Tracing mutations in a minibinder against a DUF1428 protein

The target is a DUF1428 domain-containing protein from Alphaproteobacteria: MTYVDVFVAAVPHKNKAEYIRHAEAFAKMFKRQGAIAYSEAWGDDVPDGTVTSMPMAVQKTEDEDVVVGWTIWPDKTTRDAGWAAAESDPTMAEFGSTMPFDGKRMIYGGFNQIVSG

The starting design is a minibinder of 93 residues: SSDDDEEKRKKGLKKVKKILKAIKKIFKSGELDPEAYRRLLSYFAQIRRAAKYFTAEDIKKVIAYLQKLGEQDPFLVYVNTHSLRVRVAKKEA

Predicted starting complex, target first:
Amino acid sequence: MTYVDVFVAAVPHKNKAEYIRHAEAFAKMFKRQGAIAYSEAWGDDVPDGTVTSMPMAVQKTEDEDVVVGWTIWPDKTTRDAGWAAAESDPTMAEFGSTMPFDGKRMIYGGFNQIVSG
Amino acid sequence: SSDDDEEKRKKGLKKVKKILKAIKKIFKSGELDPEAYRRLLSYFAQIRRAAKYFTAEDIKKVIAYLQKLGEQDPFLVYVNTHSLRVRVAKKEA
Repeated sequence: MTYVDVFVAAVPHKNKAEYIRHAEAFAKMFKRQGAIAYSEAWGDDVPDGTVTSMPMAVQKTEDEDVVVGWTIWPDKTTRDAGWAAAESDPTMAEFGSTMPFDGKRMIYGGFNQIVSG
Repeated sequence: SSDDDEEKRKKGLKKVKKILKAIKKIFKSGELDPEAYRRLLSYFAQIRRAAKYFTAEDIKKVIAYLQKLGEQDPFLVYVNTHSLRVRVAKKEA
């Protein structure tokens, strides 16, 4: 069963170029670890909401944009092995201390794919 | 033997306790520069090795404490405890 990791983050506008460099490095890492796909997208038309929203969920400030990312895995076993391998991947040592956004506000989780089109 | 495994477990617990003190000091210092971050990654690796003979309960307690220590960087803790969480799931299956 296809498995999906998703995250949402608030990233300062001024850090977009640095963020993309980090995202590209993590994309290469997850592809090495067996991911089918790795994608991130920069918010453009993201509603502010009144009851809830992506901006509310990540406590986005006026100086930030919402970013969403997802990793597609062939199954949970491959996903679990890939994340375990990431624990010692050089990418973590190189980029982990210089993340250009507030990781405390990032939300994330793993999902079983239930519909595919 | 079960006696040998219990001795190895006790040695691992003692080692992890010292490592957790070192991790606490790193997190209390504030922002993680690259050198401090690499030391932290090394400590996570040492915990994974020292936990070879831990029970599921031992591992759960270590994970919970790491989450408390690293509450200002929860994703870092999440990523670096992944294989430990998989071990717990396998032991409880």

The site is mostly helical, with contributions from loops and a strand. On binder helix 2, Y37 lies against target A93, G96 and S97, L41 meets target M92 and A93, and R48 forms a salt bridge with target E87. Binder helix 4 covers a patch that includes target D80, W83, M106 and Y108, while Q72, in the loop before that helix, reaches target K104.

All structures and binding effects described here are predicted, not measured. Each trial is compared with the baseline, meaning the best design so far.

What does Y to S at position 37, in binder helix 2, do? Computed binding goes down sharply. The tyrosine rests against target A93, G96 and S97, whereas the serine variant cannot be placed reliably on the target. Those small residues probably offer a shallow surface that a broad ring can cover and serine cannot.

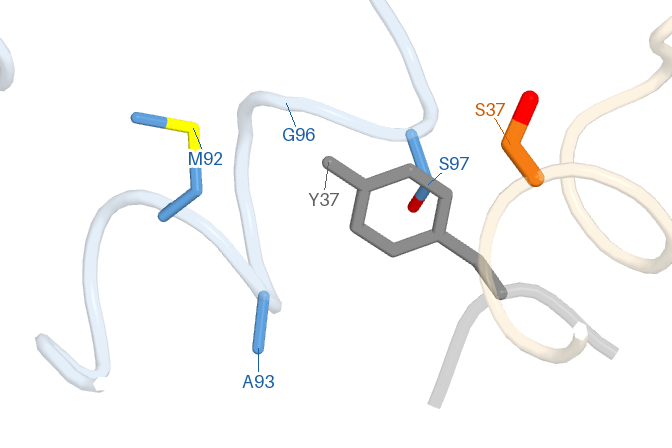
Y to S at binder position 37, with the old side chain in gray, the new one in orange, and target M92, A93, G96 and S97 in blue. Dashes in these pictures mark polar contacts in a single prediction; the text follows the consensus of the predictions, so the two can differ.

How does F to A at position 75, in binder helix 4, fare? It ranks far lower. Phenylalanine sits against target W83, M106 and Y108, a hydrophobic cluster, and with alanine the bound arrangement is uncertain. A lone methyl group likely leaves much of that cluster uncovered.

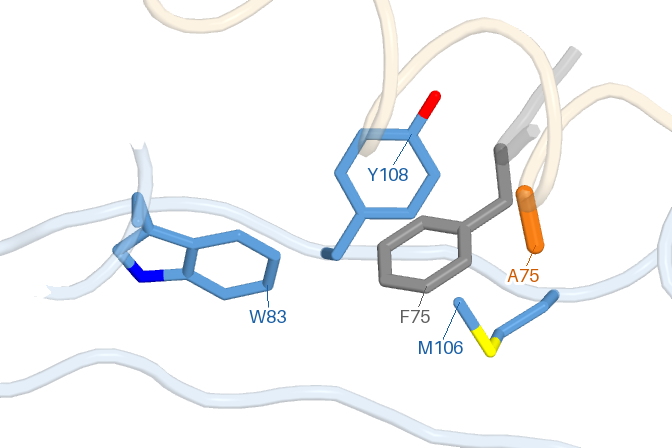
F to A at binder position 75, beside target W83, M106 and Y108.

What follows from L to A at position 41, in binder helix 2? The mutation is strongly disfavored by the calculation. Leucine touches target M92 and A93, and no dependable complex emerges with alanine, which may be too short to reach across the interface.

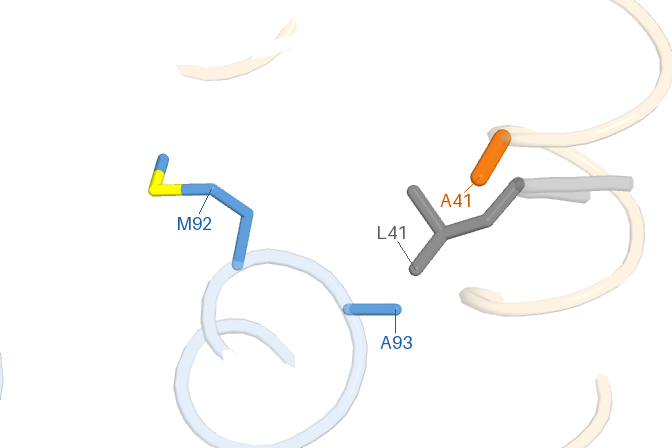
L to A at binder position 41, with target M92 and A93.

What about F to V at binder position 75? Predicted affinity is much lower. The model no longer settles on a trustworthy placement once the ring against target W83, M106 and Y108 is gone. Valine is also hydrophobic, so size and shape seem to matter here.

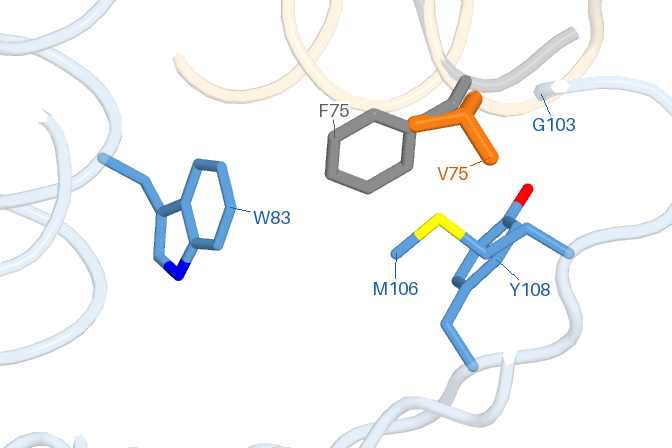
F to V at binder position 75, near target W83, G103, M106 and Y108.

What is the effect of K to E at position 90, near the end of binder helix 4? The ranking is essentially unchanged, and the mutation is not kept. Neither side chain engages the target consistently, which may be why reversing the charge matters little. Elsewhere, binder Y37 loses contact with target A93 and binder L41 with target M92, at no evident cost.

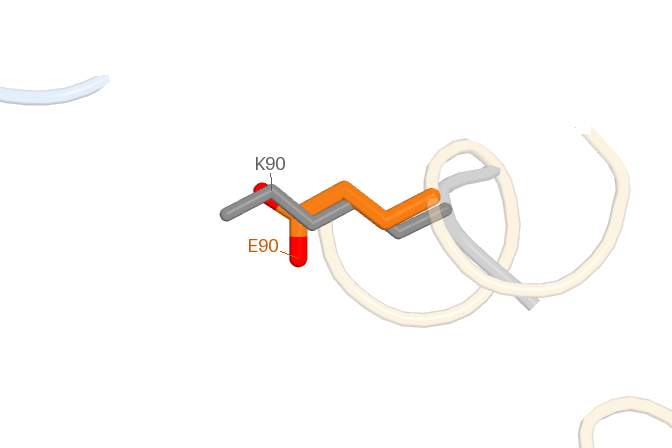
K to E at binder position 90, with no target residue near enough to draw.

How does the design respond to F to L at binder position 75? It comes out far behind in the prediction. Its placement is too uncertain to say what replaces the contacts with target W83, M106 and Y108. Leucine approaches phenylalanine in bulk, which suggests that the flat aromatic face is what suits this patch.

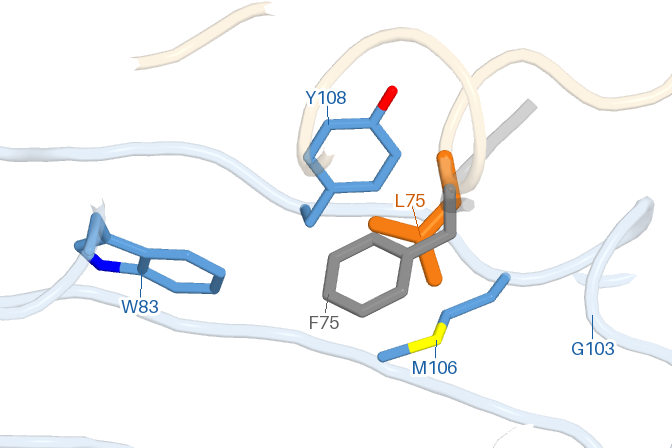
F to L at binder position 75, alongside target W83, G103, M106 and Y108.

What happens with L to T at binder position 41? Computed binding goes down. Leucine's contacts with target M92 and A93 give way to a poorly defined complex. Threonine is short and branches close to the backbone, so, like alanine, it may lack the necessary reach.

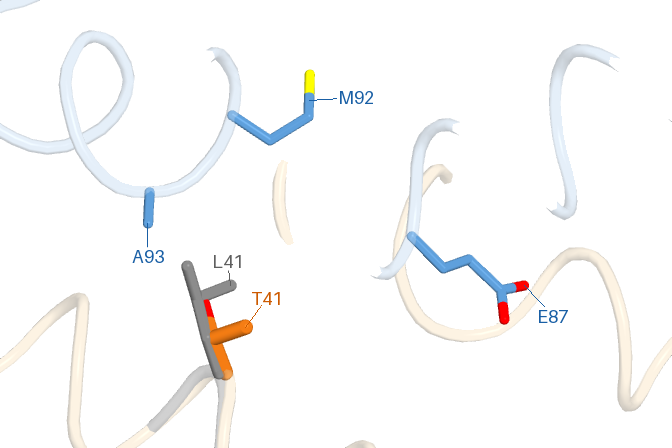
L to T at binder position 41, with target E87, M92 and A93.

Where does N to K at position 80, in binder helix 4, leave the design? It ranks far lower. Asparagine only grazes target E87, and the lysine variant has no reliable bound structure. The contacts do not explain the loss, but placing a positive charge near an acidic residue evidently guarantees no gain.

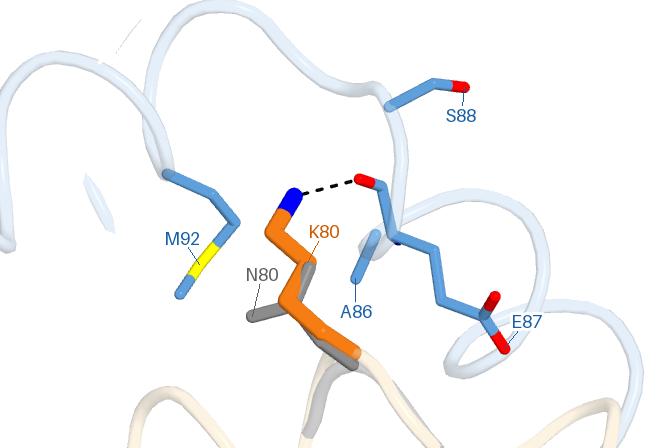
N to K at binder position 80, near target A86, E87, S88 and M92.

What does Q to D at position 72, in the binder loop before helix 4, do? Predicted affinity is higher, and this variant becomes the baseline. Glutamine touches target K104 and hydrogen bonds to it, while aspartate forms a salt bridge with it. Pairing opposite charges plausibly accounts for the gain, even though binder F75 loses its contact with target W83.

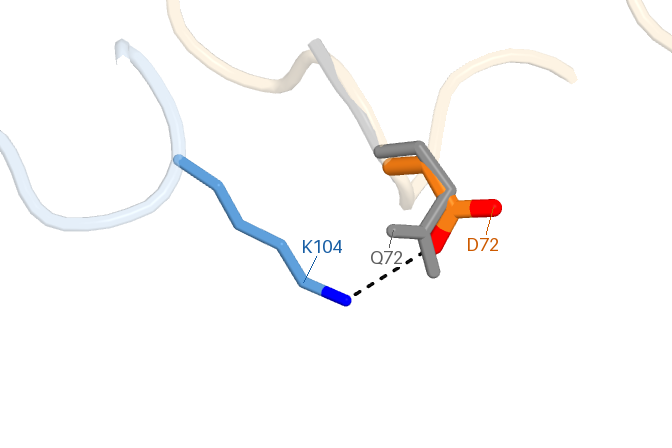
Q to D at binder position 72, beside target K104.

With D72 carried forward, how does Y to F at position 78, in binder helix 4, fare? It is strongly disfavored by the calculation. Both rings lie against target Y108, so the contacts offer no clear reason. The deleted hydroxyl may have a polar role: Y78 hydrogen bonds to target R79 in the starting design, although that bond is not seen in the current baseline.

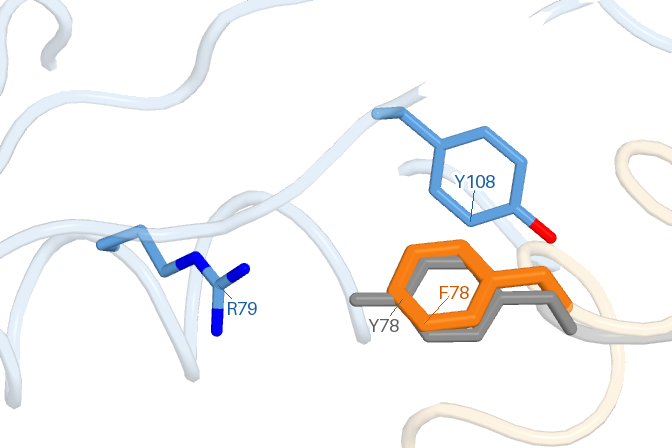
Y to F at binder position 78, with target R79 and Y108.

How does F to V at binder position 75 behave on this baseline? It comes out behind in the prediction. This time valine touches target M106 and Y108, just as phenylalanine does. The smaller side chain presumably covers less of their surface, so keeping the same partners need not mean keeping the same fit.

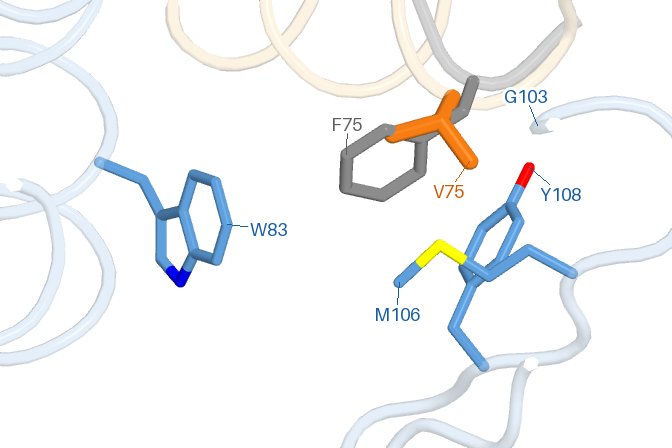
F to V at binder position 75, shown with target W83, G103, M106 and Y108.

And what of F to L at binder position 75 on the same baseline? Computed binding goes down steeply. Phenylalanine meets target M106 and Y108, while the leucine variant finds no convincing position. The preference for the ring thus holds with either glutamine or aspartate at binder position 72.

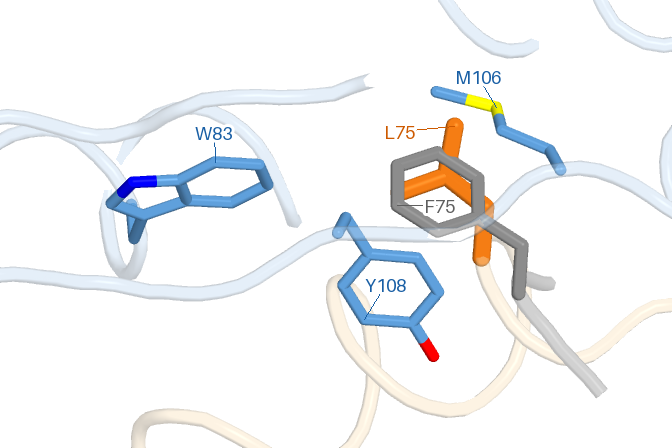
F to L at binder position 75, next to target W83, M106 and Y108.

What comes of Y to G at binder position 37? Predicted affinity is much lower. In this baseline tyrosine covers target G96 and S97, and without it the binding geometry is unresolved. Glycine removes the side chain altogether and may also loosen helix 2.

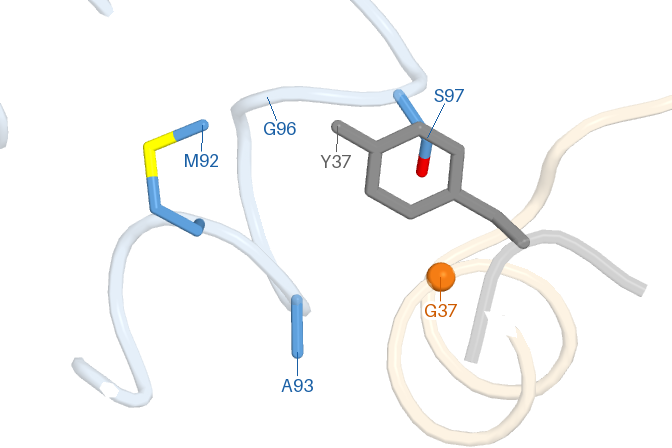
Y to G at binder position 37, near target M92, A93, G96 and S97.

What happens with L to Q at binder position 41? Computed binding goes up sharply, and the mutation joins D72 in the baseline. Leucine by now touches only target A93. Glutamine instead lies against target S88 and hydrogen bonds to the backbone of target E87 and D89. It probably succeeds by combining a polar amide tip with the reach that alanine and threonine lack.

Other contacts shift too. Binder P34 now meets target E94, binder Y37 reaches target M92, and binder F75 regains target W83, while the salt bridge from binder D72 to target K104 disappears. Part of the gain may therefore come from a reseating of the whole binder.

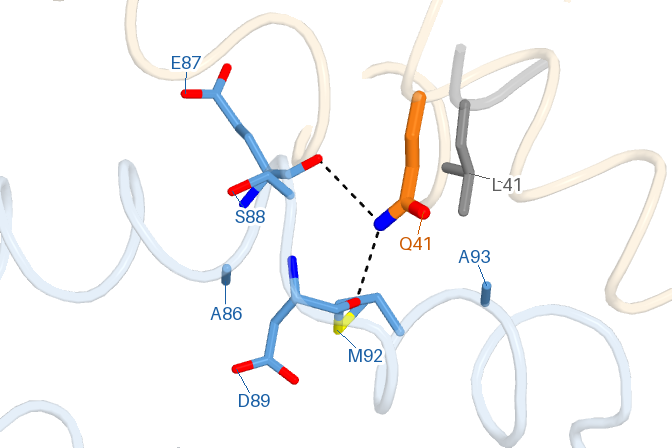
L to Q at binder position 41, among target A86, E87, S88, D89, M92 and A93.

With Q41 and D72 in place, what does Y to E at binder position 37 do? The variant ranks far lower. Tyrosine spans target M92, A93, G96 and S97. Glutamate touches target E94, G96 and S97, and hydrogen bonds to S97 and to the target backbone at F95, G96 and S97. Binder R38 also gains a salt bridge with target E94, and binder F75 a contact with target F95.

However, binder Q41 loses its backbone hydrogen bonds to target E87 and D89, along with its contact with target S88. These losses and the missing ring appear to outweigh the new polar interactions, which must also repay the cost of stripping water from charged groups.

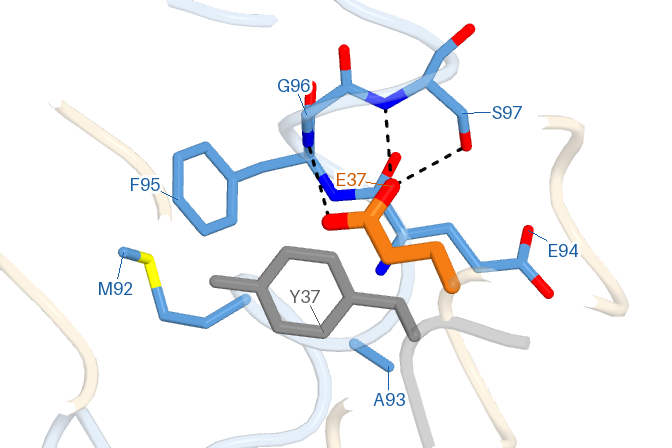
Y to E at binder position 37, with target M92, A93, E94, F95, G96 and S97.

How does E to P at position 71, in the binder loop before helix 4, fare? It is heavily disfavored by the calculation. Glutamate only brushes target K104, and proline makes no lasting target contact, so direct contacts explain little. Proline may constrain the loop awkwardly, or the negative charge near that lysine may be missed.

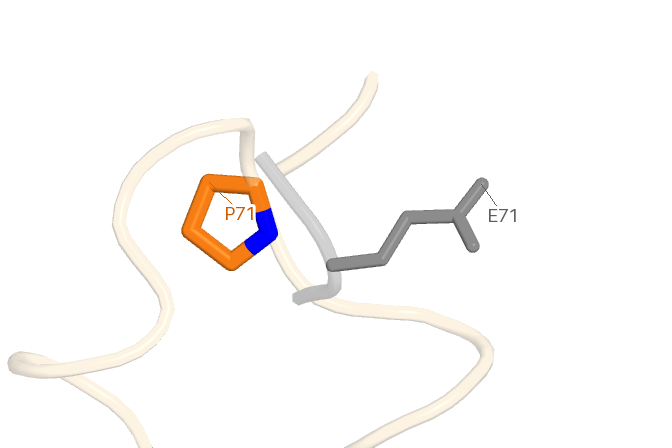
E to P at binder position 71, with the old binder laid onto the new pose and no target residue close enough to draw.

What is the effect of Y to M at binder position 37? The design comes out far behind in the prediction. Tyrosine's contacts with target M92, A93, G96 and S97 give way to an uncertain complex. A flexible hydrophobic chain apparently cannot stand in for the broad, rigid ring.

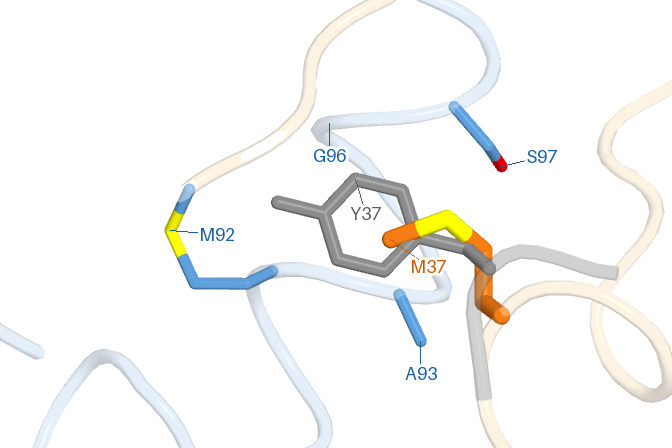
Y to M at binder position 37, with the variant laid onto the earlier design's pose beside target M92, A93, G96 and S97.

The best design overall carries L to Q at position 41 and Q to D at position 72. It ranks far higher than the start, and its interface is predicted with confidence.

Its sequence is: SSDDDEEKRKKGLKKVKKILKAIKKIFKSGELDPEAYRRLQSYFAQIRRAAKYFTAEDIKKVIAYLQKLGEDDPFLVYVNTHSLRVRVAKKEA

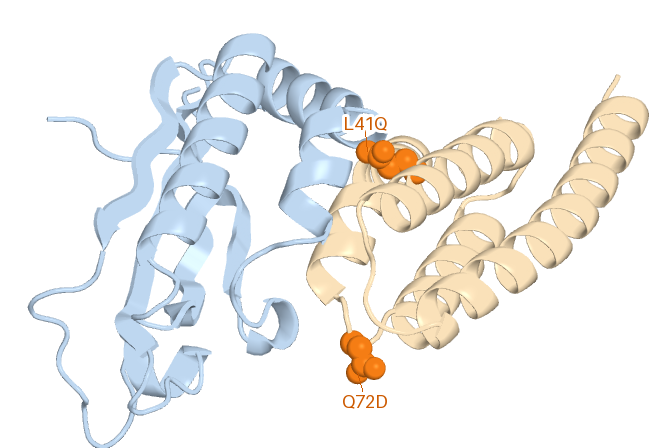
The whole final complex, with the target in pale blue, the binder in pale orange, and the side chains that differ from the start as orange spheres.

Against this target, the predictions favor aromatic side chains on both contacting binder helices: tyrosine at 37 over target M92, A93, G96 and S97, phenylalanine at 75 against target W83, M106 and Y108, and tyrosine, hydroxyl included, at 78 beside target Y108. At binder position 41 they favor glutamine, which is long and polar enough to bond to the target backbone at E87 and D89. Aspartate is preferred to glutamine at binder position 72, though its salt bridge is absent from the final model and its value alongside Q41 is untested.

The modelled interface also uses binder R48 and S83 as polar partners for target E87, binder V79 against target W83 and M92, and binder H82 against target D80, W83 and A84. No trial varies these, so their best side chains remain unknown.

The predictions argue against replacing the binder's rings at 37 and 75 with nonaromatic residues, even hydrophobic ones, and against short side chains at 41, phenylalanine at 78, lysine at 80 and proline at 71. They favor new polar contacts where the aromatic side chains stay in place.